# Antibody recognition of a CopG-family ribbon-helix-helix protein

## The target surface and the starting design

The surface covered by the binder is mostly helical, lined with acidic and basic side chains around a small greasy patch, with the flexible start of the chain at its edge. It belongs to a ribbon-helix-helix protein of the CopG family from Mesorhizobium; such proteins are typically small DNA-binding regulators. The binder is an antibody Fv with a heavy chain (HC) and a light chain (LC), each numbered sequentially from its first residue.

Target sequence: MTRQSIAEELESAADRIADISRADLQIILRRAALMLRNVAGVPLEPATEDALNSIAAEMKIGRADLIQIVLREWLETNAYLQVREIDEESETNGSA

Starting design: VH: EVQLVESGGGLVQPGKSLKLSCEASGFSFSNSPMHWVRQAPGRGLESVAYINSDGSSKKYADAVKGRFTVSRDNAKNLLFLQMNILKSEDTAMYYCARDDFGFDYWGQGTMVTVSS VL: DIQMTQSPSSLPASLGDRVTINCQASQDIDNFLNWYQQKPGKAPKLLIYYADHLADGVPSRFSGSGSGRDSSFTISSLESEDIGSYYCQQDEEEPVTFGPGTKLEIK

This is the structural model for those sequences.
Amino acid sequence: MTRQSIAEELESAADRIADISRADLQIILRRAALMLRNVAGVPLEPATEDALNSIAAEMKIGRADLIQIVLREWLETNAYLQVREIDEESETNGSA
Amino acid sequence: EVQLVESGGGLVQPGKSLKLSCEASGFSFSNSPMHWVRQAPGRGLESVAYINSDGSSKKYADAVKGRFTVSRDNAKNLLFLQMNILKSEDTAMYYCARDDFGFDYWGQGTMVTVSS
Amino acid sequence: DIQMTQSPSSLPASLGDRVTINCQASQDIDNFLNWYQQKPGKAPKLLIYYADHLADGVPSRFSGSGSGRDSSFTISSLESEDIGSYYCQQDEEEPVTFGPGTKLEIK
Repeated sequence: MTRQSIAEELESAADRIADISRADLQIILRRAALMLRNVAGVPLEPATEDALNSIAAEMKIGRADLIQIVLREWLETNAYLQVREIDEESETNGSA
Repeated sequence: EVQLVESGGGLVQPGKSLKLSCEASGFSFSNSPMHWVRQAPGRGLESVAYINSDGSSKKYADAVKGRFTVSRDNAKNLLFLQMNILKSEDTAMYYCARDDFGFDYWGQGTMVTVSS
Repeated sequence: DIQMTQSPSSLPASLGDRVTINCQASQDIDNFLNWYQQKPGKAPKLLIYYADHLADGVPSRFSGSGSGRDSSFTISSLESEDIGSYYCQQDEEEPVTFGPGTKLEIK
């Protein structure tokens, strides 16, 4: 299933919530969970993954949020991005 | 057990129409997106059409846009492919397939031959 | 639509060989790539989804990898029952598209 197809299935299930069986809803939710775990950006070496996961847990933030912070800081430090105003913390959207 | 059974294939002349059916059983058809996939003799697989679980979203390969229409009847567990203005290039085995992290179940196919 | 290519188109191999088939997409498909096996006169069978997840009941000698535009499929030790055609398929956007196939034959 594509991202669009899973989004359509979730929207349809929500619109039919009163009529959908518990077993069918469980299938739809498990599909969505699998797709979310499968949303990959850049494949990383295992050691890099372990470090990211450890730091994210210590900071009590998501892995995707940590990656965004690290990439933005590097790009700004190296003058590939201009330093932005202080309300950038809402940029947690990791696209697949 | 999951079963998909296609029917409605046959020999038709160019410019004519044909309607394929796929009967589903053994799973929740109304919660499953479905595809039609075809294979010309001795050739590879080609996706033809997609329909989401409630029929509100449909997609087509460029080669069949404007000529083919996918539809479903969830009360009867039926998937359909209406093929209009058939061309010799449409000659193929037509499969219906369930979409669940790839196409995990396929029918046996129904053969469509478009010949003058 | 996303164009898919495969190499090689025909692959003669001996029993016990390690076999690798490559697949390329015309644009980034992340890891949304599936692999199918088709034996003559049969419907295709799903082997791998999401680039590297084995479908239920698929032997562990089959594996996949890749992301972005490039993916590969490997049989670690070829068995006689593995003869057939192999197709990759992008699962990034509808309509989904297949590679042209690779015919795996006994040398």

Structures and outcomes alike were computed; the effects described are plausible predictions that no experiment has tested.

In the starting model, HC Ser28 and Asn31 hydrogen-bonded to target Asp24, while HC Tyr50, Ser53, Asp54 and Ser57 met a polar helix face at target Ser5, Glu8, Glu9 and Ser12. HC Asp99 held the backbone of target Met1, HC Asp100 formed a salt bridge with target Arg31, and HC Phe101 lay on target Arg31 and Leu34. From the light chain, Asp30 and Glu92 paired with target Arg3, Phe32 and Tyr50 covered target Met35 and its neighbors, and Asp91 and Glu94 held target Met1 and Thr2.

Each round below was compared with the best design so far, called the reference.

## Round 1: glutamine in place of LC Phe32, leucine in place of LC Glu92

These two mutations, in CDR-L1 and CDR-L3, left predicted binding about level with the reference, which was kept. Phe32 had packed on target Arg3 and Met35, and Glu92 had formed a salt bridge with Arg3. Gln32 made only slight contact with target Met1, Thr2 and Arg3, and Leu92 only grazed Thr2. LC Tyr50 also lost its packing on Met35, while HC Phe101 reached Met1 and LC His53 hydrogen-bonded to target Asn38. The remaining salt bridge from LC Asp30 to Arg3 may have cushioned the loss of charge.

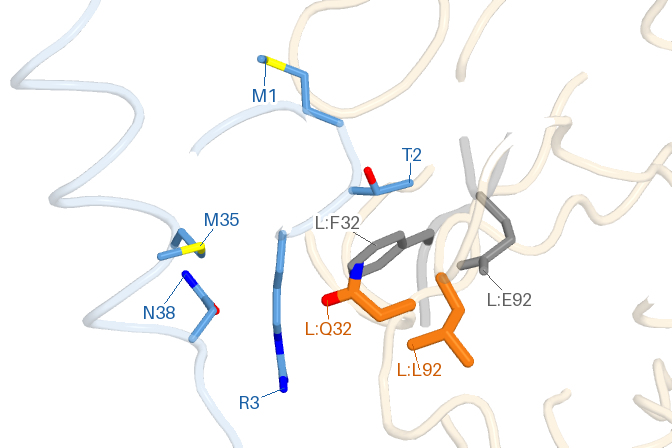
Glutamine in place of LC Phe32 and leucine in place of LC Glu92, near target Met1, Thr2, Arg3, Met35 and Asn38, with the old side chains gray, the new ones orange and the target blue. Throughout, dashed lines are the polar contacts of just the one model drawn; only those that persist from model to model count as bonds in the text.

## Round 2: asparagine in place of HC Asp54, isoleucine in place of LC His53

No clear change was computed for this pair, and the reference stood. HC Asp54, in CDR-H2, had hydrogen-bonded to target Ser12; Asn54 had only marginal contact there. In CDR-L2, His53 had sat loosely near target Leu34 and Asn38, and Ile53 kept only a light touch on Asn38. The Ser12 hydrogen bond probably contributed little to the prediction.

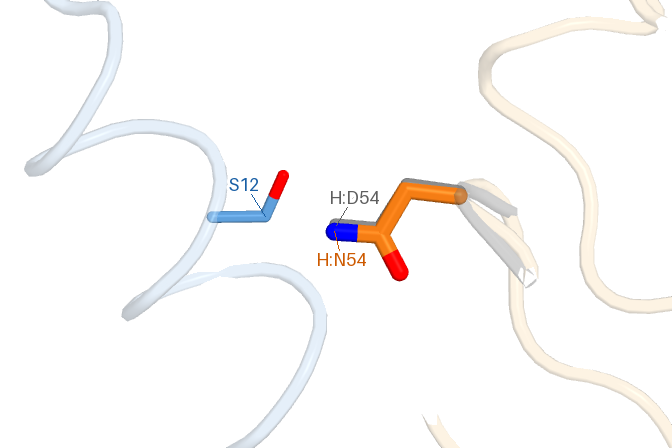
Asparagine in place of HC Asp54 beside target Ser12, with the old binder laid onto the new pose.

## Round 3: glutamine in place of HC Asp54, arginine in place of HC Lys59

With both CDR-H2 mutations the design was a better predicted binder, and it became the new reference. Gln54 packed on target Arg16 instead of bonding to Ser12. Lys59 had made no lasting contact, whereas Arg59 packed on target Gln4 and formed a salt bridge with target Glu8. LC Glu94 gained a hydrogen bond to target Ser5, while HC Ser28 lost its bond to Asp24 and HC Tyr50 its bond to Ser5. The new pairing of opposite charges at Glu8 is a likely contributor, though the two mutations were not separated.

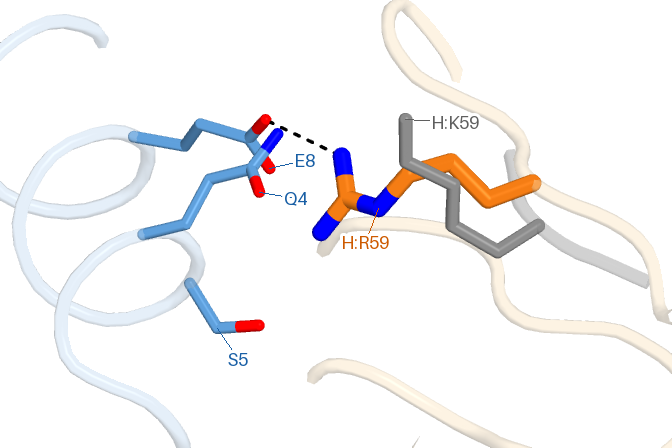
Arginine in place of HC Lys59, with target Gln4, Ser5 and Glu8.

## Round 4: tyrosine in place of HC Asp99, phenylalanine in place of LC Asp30

The prediction barely distinguished this double mutant from the reference, which was retained. In CDR-H3, Asp99 had packed on target Met1 and hydrogen-bonded to its backbone; Tyr99 still packed on Met1, and its side chain bonded to the backbone of target Thr2. In CDR-L1, Phe30 gave up the salt bridge with target Arg3 and packed on target Ala40, Gly41, Val42 and Pro43. LC Asp28 now lay near the like charge of target Glu49. New packing and a replacement hydrogen bond plausibly offset the lost polar contacts.

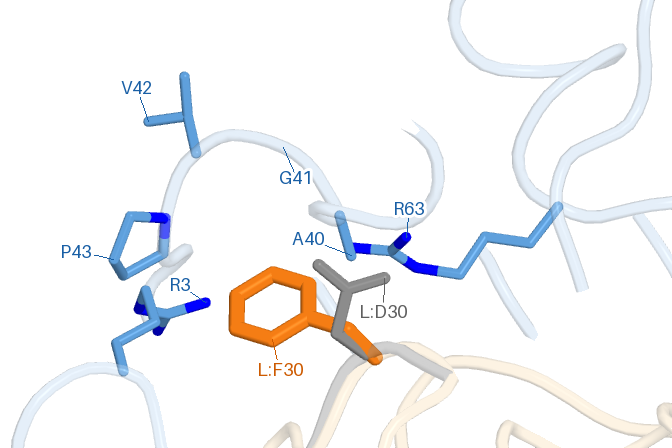
Phenylalanine in place of LC Asp30, with target Arg3, Ala40, Gly41, Val42, Pro43 and Arg63, and the old binder laid onto the new pose.

## Round 5: threonine in place of HC Asn31, methionine in place of HC Phe101

This combination came out ahead in the prediction and was carried forward as the reference. In CDR-H1, Asn31 had packed on target Asp24 and hydrogen-bonded to it. Thr31 kept the packing, and its backbone bonded to target Arg31; HC Ser28 regained a hydrogen bond to Asp24. In CDR-H3, Met101 packed on target Arg31 and Leu34, just as Phe101 had. HC Arg59 no longer packed on Gln4. The modelled contacts changed too little to explain the gain or to assign it to either mutation.

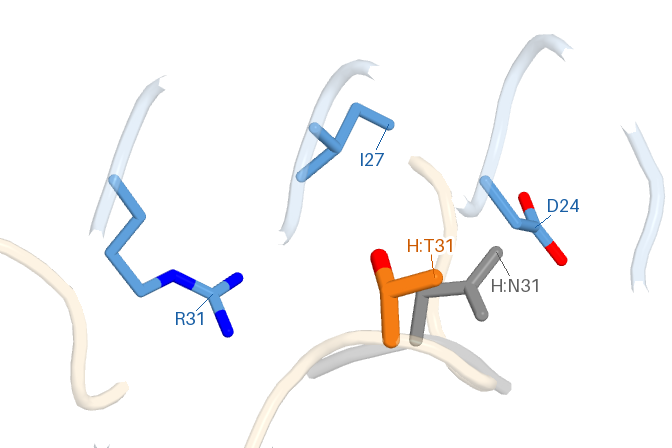
Threonine in place of HC Asn31, with target Asp24, Ile27 and Arg31, and the old binder laid onto the new pose.

## Round 6: tyrosine in place of HC Asn52, tyrosine in place of LC Phe32

Predicted binding stayed close to that of the reference, so neither mutation was adopted. HC Asn52, in CDR-H2, had only skimmed target Glu8 and Glu9; Tyr52 packed on target Ser5 and Glu8 and hydrogen-bonded to Glu8. LC Tyr32 kept the packing of Phe32 on target Arg3 and Met35 but lost Val39. The binder also shifted on the target: HC Tyr50 lost its bond to Glu8, LC Tyr50 its packing on Leu34, and LC Glu94 its bond to Thr2. The new tyrosine contacts thus seem to have replaced old ones rather than added to them.

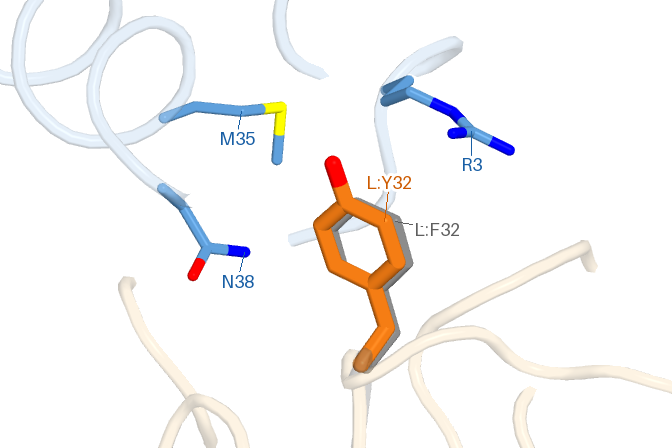
Tyrosine in place of LC Phe32, with target Arg3, Met35 and Asn38, and the old binder laid onto the new pose.

## Round 7: arginine in place of HC Ser30, serine in place of LC Tyr50

Together these mutations ranked higher than the reference, and both were carried forward. HC Ser30, in CDR-H1, had scarcely met target Asp24, whereas Arg30 packed on it and formed a salt bridge. In CDR-L2, Tyr50 had packed on target Leu34, Met35 and Asn38; the much smaller Ser50 only brushed Asn38. HC Met101 gained packing on Met35. The hydrogen bonds from HC Ser28 to Asp24 and LC Glu94 to Ser5 were lost, as was the salt bridge from HC Asp100 to Arg31. A positive side chain facing Asp24 offers a plausible reason, but the share of Ser50 remains unknown.

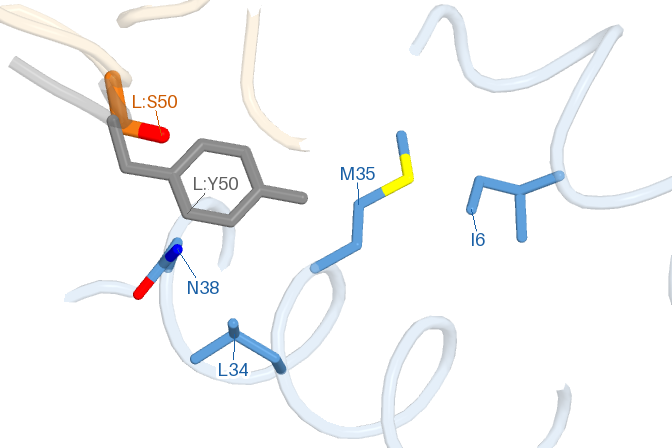
Serine in place of LC Tyr50, with target Ile6, Leu34, Met35 and Asn38.

## Round 8: glutamate in place of LC Asn31, arginine in place of LC Asp91

Predicted binding was far weaker with these light-chain mutations, and the reference was unchanged. The side chain of Asn31, in CDR-L1, had hydrogen-bonded to the backbone of target Asn38; Glu31 packed on target Ala40 instead. In CDR-L3, Asp91 had packed on target Met1 and bonded to its backbone, and Arg91 kept only the packing. HC Thr31 also lost contact with target Ile28. The loss of two hydrogen bonds to the target's backbone probably contributed, but the pair cannot be divided.

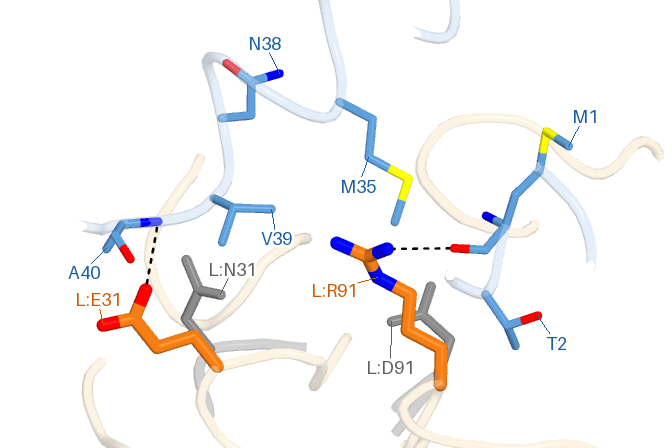
Glutamate in place of LC Asn31 and arginine in place of LC Asp91, with target Met1, Thr2, Met35, Asn38, Val39 and Ala40.

## Round 9: tyrosine in place of HC Arg59, tyrosine in place of HC Met101

This pair made a poorer predicted binder, and the reference was kept. Tyr59 lost the salt bridge with target Glu8 and hovered near Gln4. Met101 had packed on target Leu34 and Met35; Tyr101 packed on both and on Arg31, and its side chain bonded to the backbone of Arg31 and Met35. Other hydrogen bonds appeared from HC Tyr50 to Ser5 and LC Ser50 to Asn38, and HC Asp100 regained its salt bridge with Arg31. HC Thr31 lost Ile28, HC Tyr50 its packing on Ser5, and HC Asp100 its backbone bond to Met1. Removing the charge that faced Glu8 may have outweighed the gains.

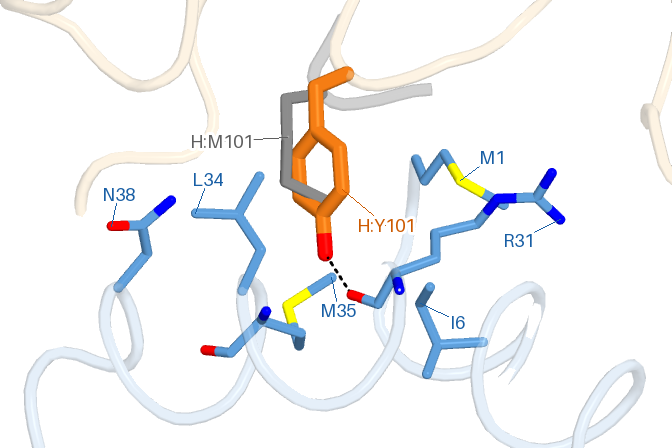
Tyrosine in place of HC Met101, with target Met1, Ile6, Arg31, Leu34, Met35 and Asn38.

## Round 10: glycine in place of HC Ser53, leucine in place of HC Met101

The double mutation was computed to be unfavorable and was not retained. HC Ser53, in CDR-H2, had bonded to target Glu9 through both backbone and side chain; Gly53, lacking a side chain, kept only the backbone bond. Leu101 packed on target Leu34 and Met35, as Met101 had. The missing bond to Glu9 is the clearest difference, though an effect of leucine cannot be excluded.

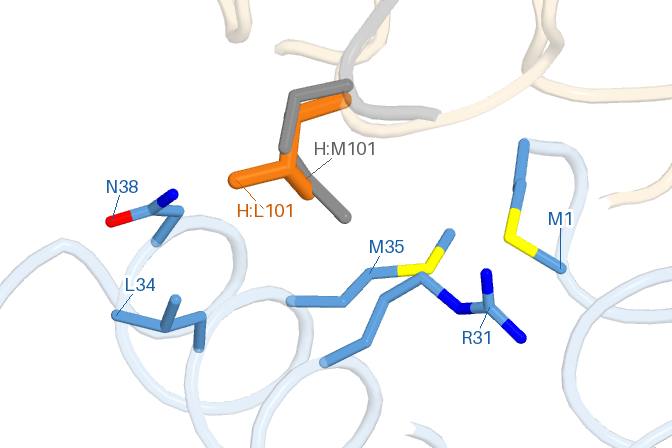
Leucine in place of HC Met101, with target Met1, Arg31, Leu34, Met35 and Asn38.

## Round 11: asparagine in place of HC Gly102, glutamate in place of LC Asp28

Both mutations were set aside, since the design carrying them ranked lower than the reference. HC Asn102, in CDR-H3, stayed at the fringe of target Met1, as Gly102 had. In CDR-L1, Asp28 had lain near the like charge of target Asp65, and Glu28 made no lasting contact. HC Asp100 exchanged its backbone bond to Met1 for a salt bridge with Arg31, HC Met101 formed a backbone bond to Met1, and LC Asn31 bonded to the backbone of Ala40. HC Thr31 lost Ile28, and LC His53 its packing on Asn38. These mixed changes do not explain the result.

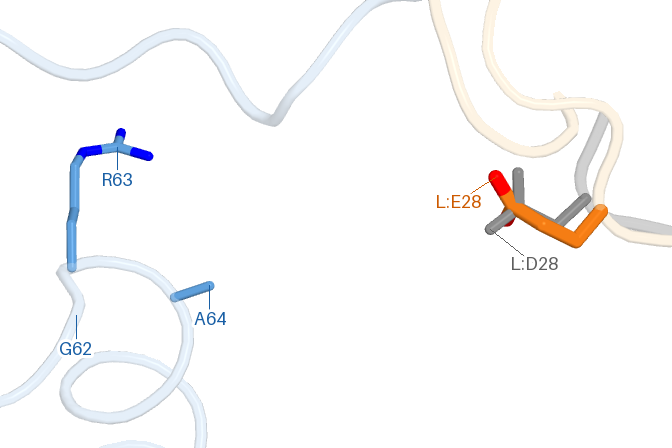
Glutamate in place of LC Asp28, with target Gly62, Arg63 and Ala64.

## Round 12: proline in place of HC Thr31, valine in place of LC Tyr49

Here the computed loss was large, and the reference remained in place. Pro31 packed on target Asp24, Ile27 and Ile28 and kept the backbone bond to Arg31. At the framework position, Val49 had the same faint contact with target Asn38 as Tyr49. HC Asp100 regained its salt bridge with Arg31 but lost its backbone bond to Met1, and HC Met101 gained packing on Arg31. The contacts do not account for so large a drop; proline's rigidity may have strained the loop, though the loss of Tyr49 could equally matter.

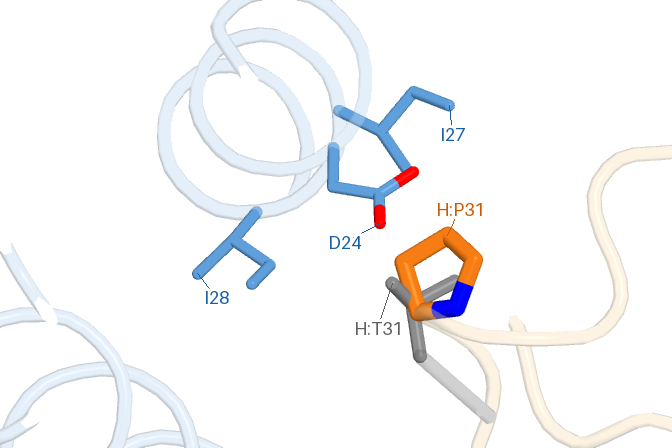
Proline in place of HC Thr31, with target Asp24, Ile27 and Ile28.

## Round 13: serine in place of HC Arg59, arginine in place of LC Tyr49

Far behind the reference in the prediction, this design was not carried forward. Ser59 lost the salt bridge with target Glu8 and touched nothing steadily, and Arg49 lost the faint contact with Asn38. HC Tyr50 also lost its hydrogen bond to Glu8, and HC Asp100 its backbone bond to Met1. Leaving Glu8 without its charged partner is a likely part of the cost, with the share of Arg49 unresolved.

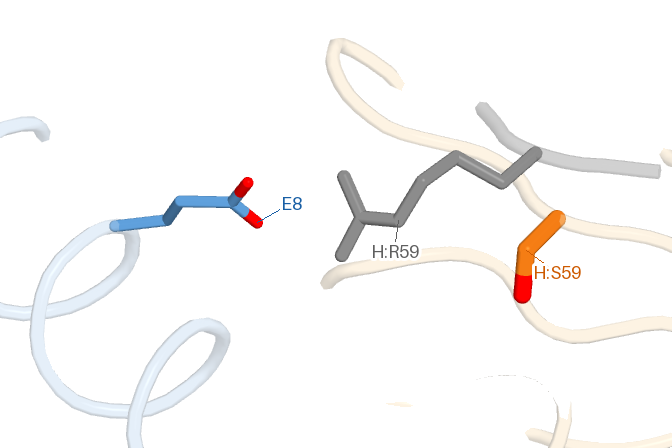
Serine in place of HC Arg59, with target Glu8.

## Round 14: aspartate in place of HC Gln54, phenylalanine in place of HC Met101

Restoring the starting residues at these two positions gave weaker predicted binding, and the reference held. Asp54 hydrogen-bonded to target Ser12 and formed a salt bridge with Arg16, where Gln54 had only packed. Phe101 covered target Arg31, Leu34 and Met35, one residue more than Met101. HC Asp100 again swapped its backbone bond to Met1 for a salt bridge with Arg31, and HC Thr31 lost Ile28. The design ranked lower despite richer contacts at both mutated positions, which the model does not explain.

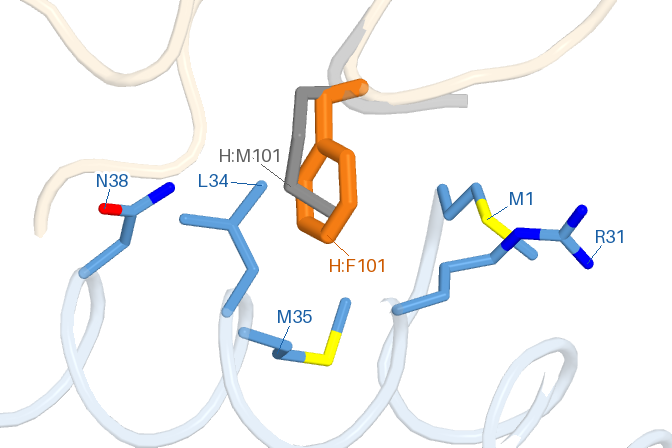
Phenylalanine in place of HC Met101, with target Met1, Arg31, Leu34, Met35 and Asn38.

## Round 15: glutamine in place of HC Ser28, glycine in place of HC Asp99

The prediction placed this pair behind the reference, which did not change. Gln28 packed on target Ile27, where Ser28 had made slight contact with Asp24 and Ile27. Gly99 lost both the packing on target Met1 and the side-chain bond to its backbone. LC Asp91 lost its own bond to that backbone, and HC Thr31 its contact with Ile28, while HC Asp100 packed on Arg31. The weakened hold on Met1 probably mattered; Tyr99 in Round 4 had kept packing there.

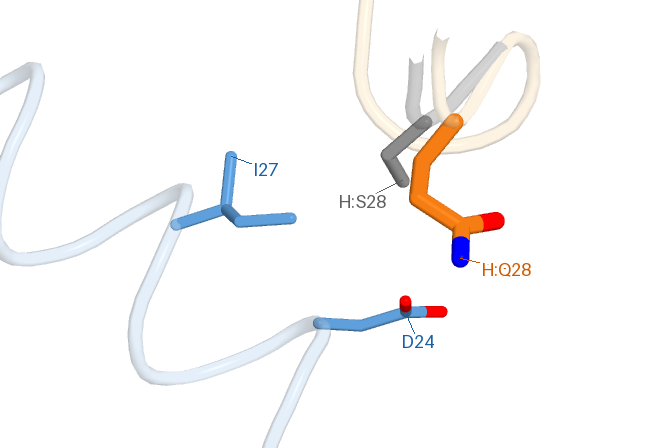
Glutamine in place of HC Ser28, with target Asp24 and Ile27.

## Round 16: glycine in place of HC Ser53, tryptophan in place of HC Arg59

A lower rank followed from these two CDR-H2 mutations, and neither was kept. Gly53 again lost the side-chain bond to target Glu9 while keeping the backbone one. Trp59 lost the salt bridge with Glu8 and found no lasting contact. Gains came from HC Ser28 to Asp24, HC Tyr50 to Ser5 and HC Asp100 to Arg31, but LC Glu94 lost its hold on Thr2, and HC Tyr50 its packing on Ser5. Two lost polar contacts with the acidic helix face fit the result, without showing which counted more.

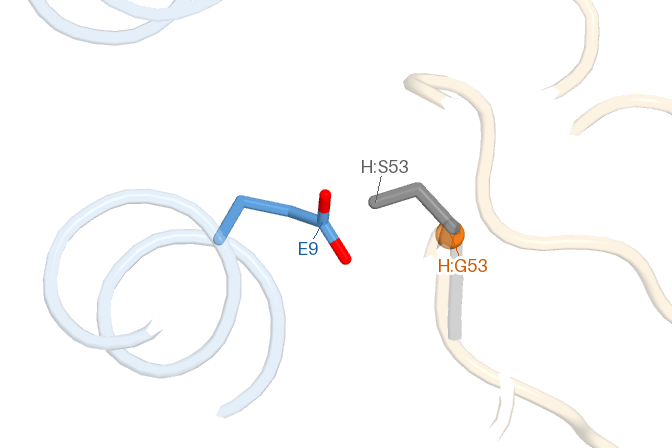
Glycine in place of HC Ser53, with target Glu9.

## Round 17: asparagine in place of HC Asp100, tryptophan in place of LC Phe32

Predicted binding was essentially unchanged, and the reference was kept. Asn100 retained the backbone bond to target Met1 that Asp100 had made. Trp32 packed on target Arg3, Met35 and Val39, like Phe32, and also on Thr2 and Ile6. LC Asn31 gained packing on Val39, and LC Glu94 on Gln4. The added aromatic surface brought no computed benefit, perhaps because Phe32 already filled the site adequately.

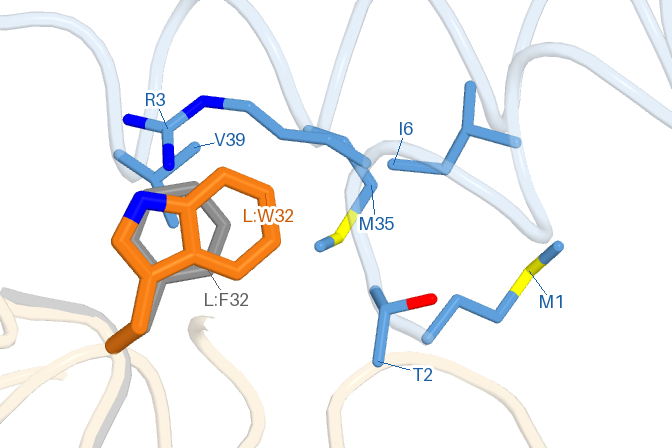
Tryptophan in place of LC Phe32, with target Met1, Thr2, Arg3, Ile6, Met35 and Val39, and the old binder laid onto the new pose.

## The best design and what the target wants

The best design was the reference set in Round 7. It carried HC Arg30, Thr31, Gln54, Arg59 and Met101 together with LC Ser50, and its predicted binding was far stronger than that of the starting design.

Best design: VH: EVQLVESGGGLVQPGKSLKLSCEASGFSFRTSPMHWVRQAPGRGLESVAYINSQGSSKRYADAVKGRFTVSRDNAKNLLFLQMNILKSEDTAMYYCARDDMGFDYWGQGTMVTVSS VL: DIQMTQSPSSLPASLGDRVTINCQASQDIDNFLNWYQQKPGKAPKLLIYSADHLADGVPSRFSGSGSGRDSSFTISSLESEDIGSYYCQQDEEEPVTFGPGTKLEIK

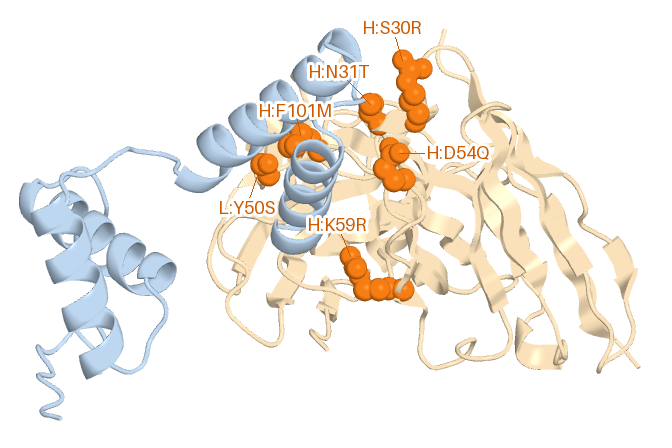
The whole final complex, with the target pale blue, the binder pale orange and the side chains that differ from the start shown as orange spheres.

The predictions favored positive side chains opposite the target's acidic helix positions. HC Arg59 paired with Glu8, and its replacement by tyrosine, serine or tryptophan ranked lower each time, always alongside a second mutation. HC Arg30 paired with Asp24, although it arrived with LC Ser50 and was never tested alone. HC Ser53 appeared worth keeping for its side-chain bond to Glu9, since both designs with glycine there fell behind.

At target Met1, small acidic side chains at HC Asp99 and LC Asp91 were favored for holding the backbone. Tyrosine was tolerated at HC position 99, whereas glycine there and arginine at LC position 91 occurred in poorer designs. Around target Arg3, LC Asp30 and Glu92 supplied negative charge, and losing either one alone, in separate pairs, made no clear difference.

The greasy patch at Leu34 and Met35 was best served by HC Met101; tyrosine, leucine and phenylalanine all appeared in lower-ranked designs, with the cause unresolved. LC position 32 was permissive, as glutamine, tyrosine and tryptophan all left the prediction about level.

The predictions advise against proline at HC position 31 and against replacing LC Tyr49, though each warning rests on paired mutations. They also caution against counting contacts: HC Asp100 regained its salt bridge with Arg31 in several designs that ranked lower, and HC Asp54 made more polar contacts than Gln54 in a design that fell behind.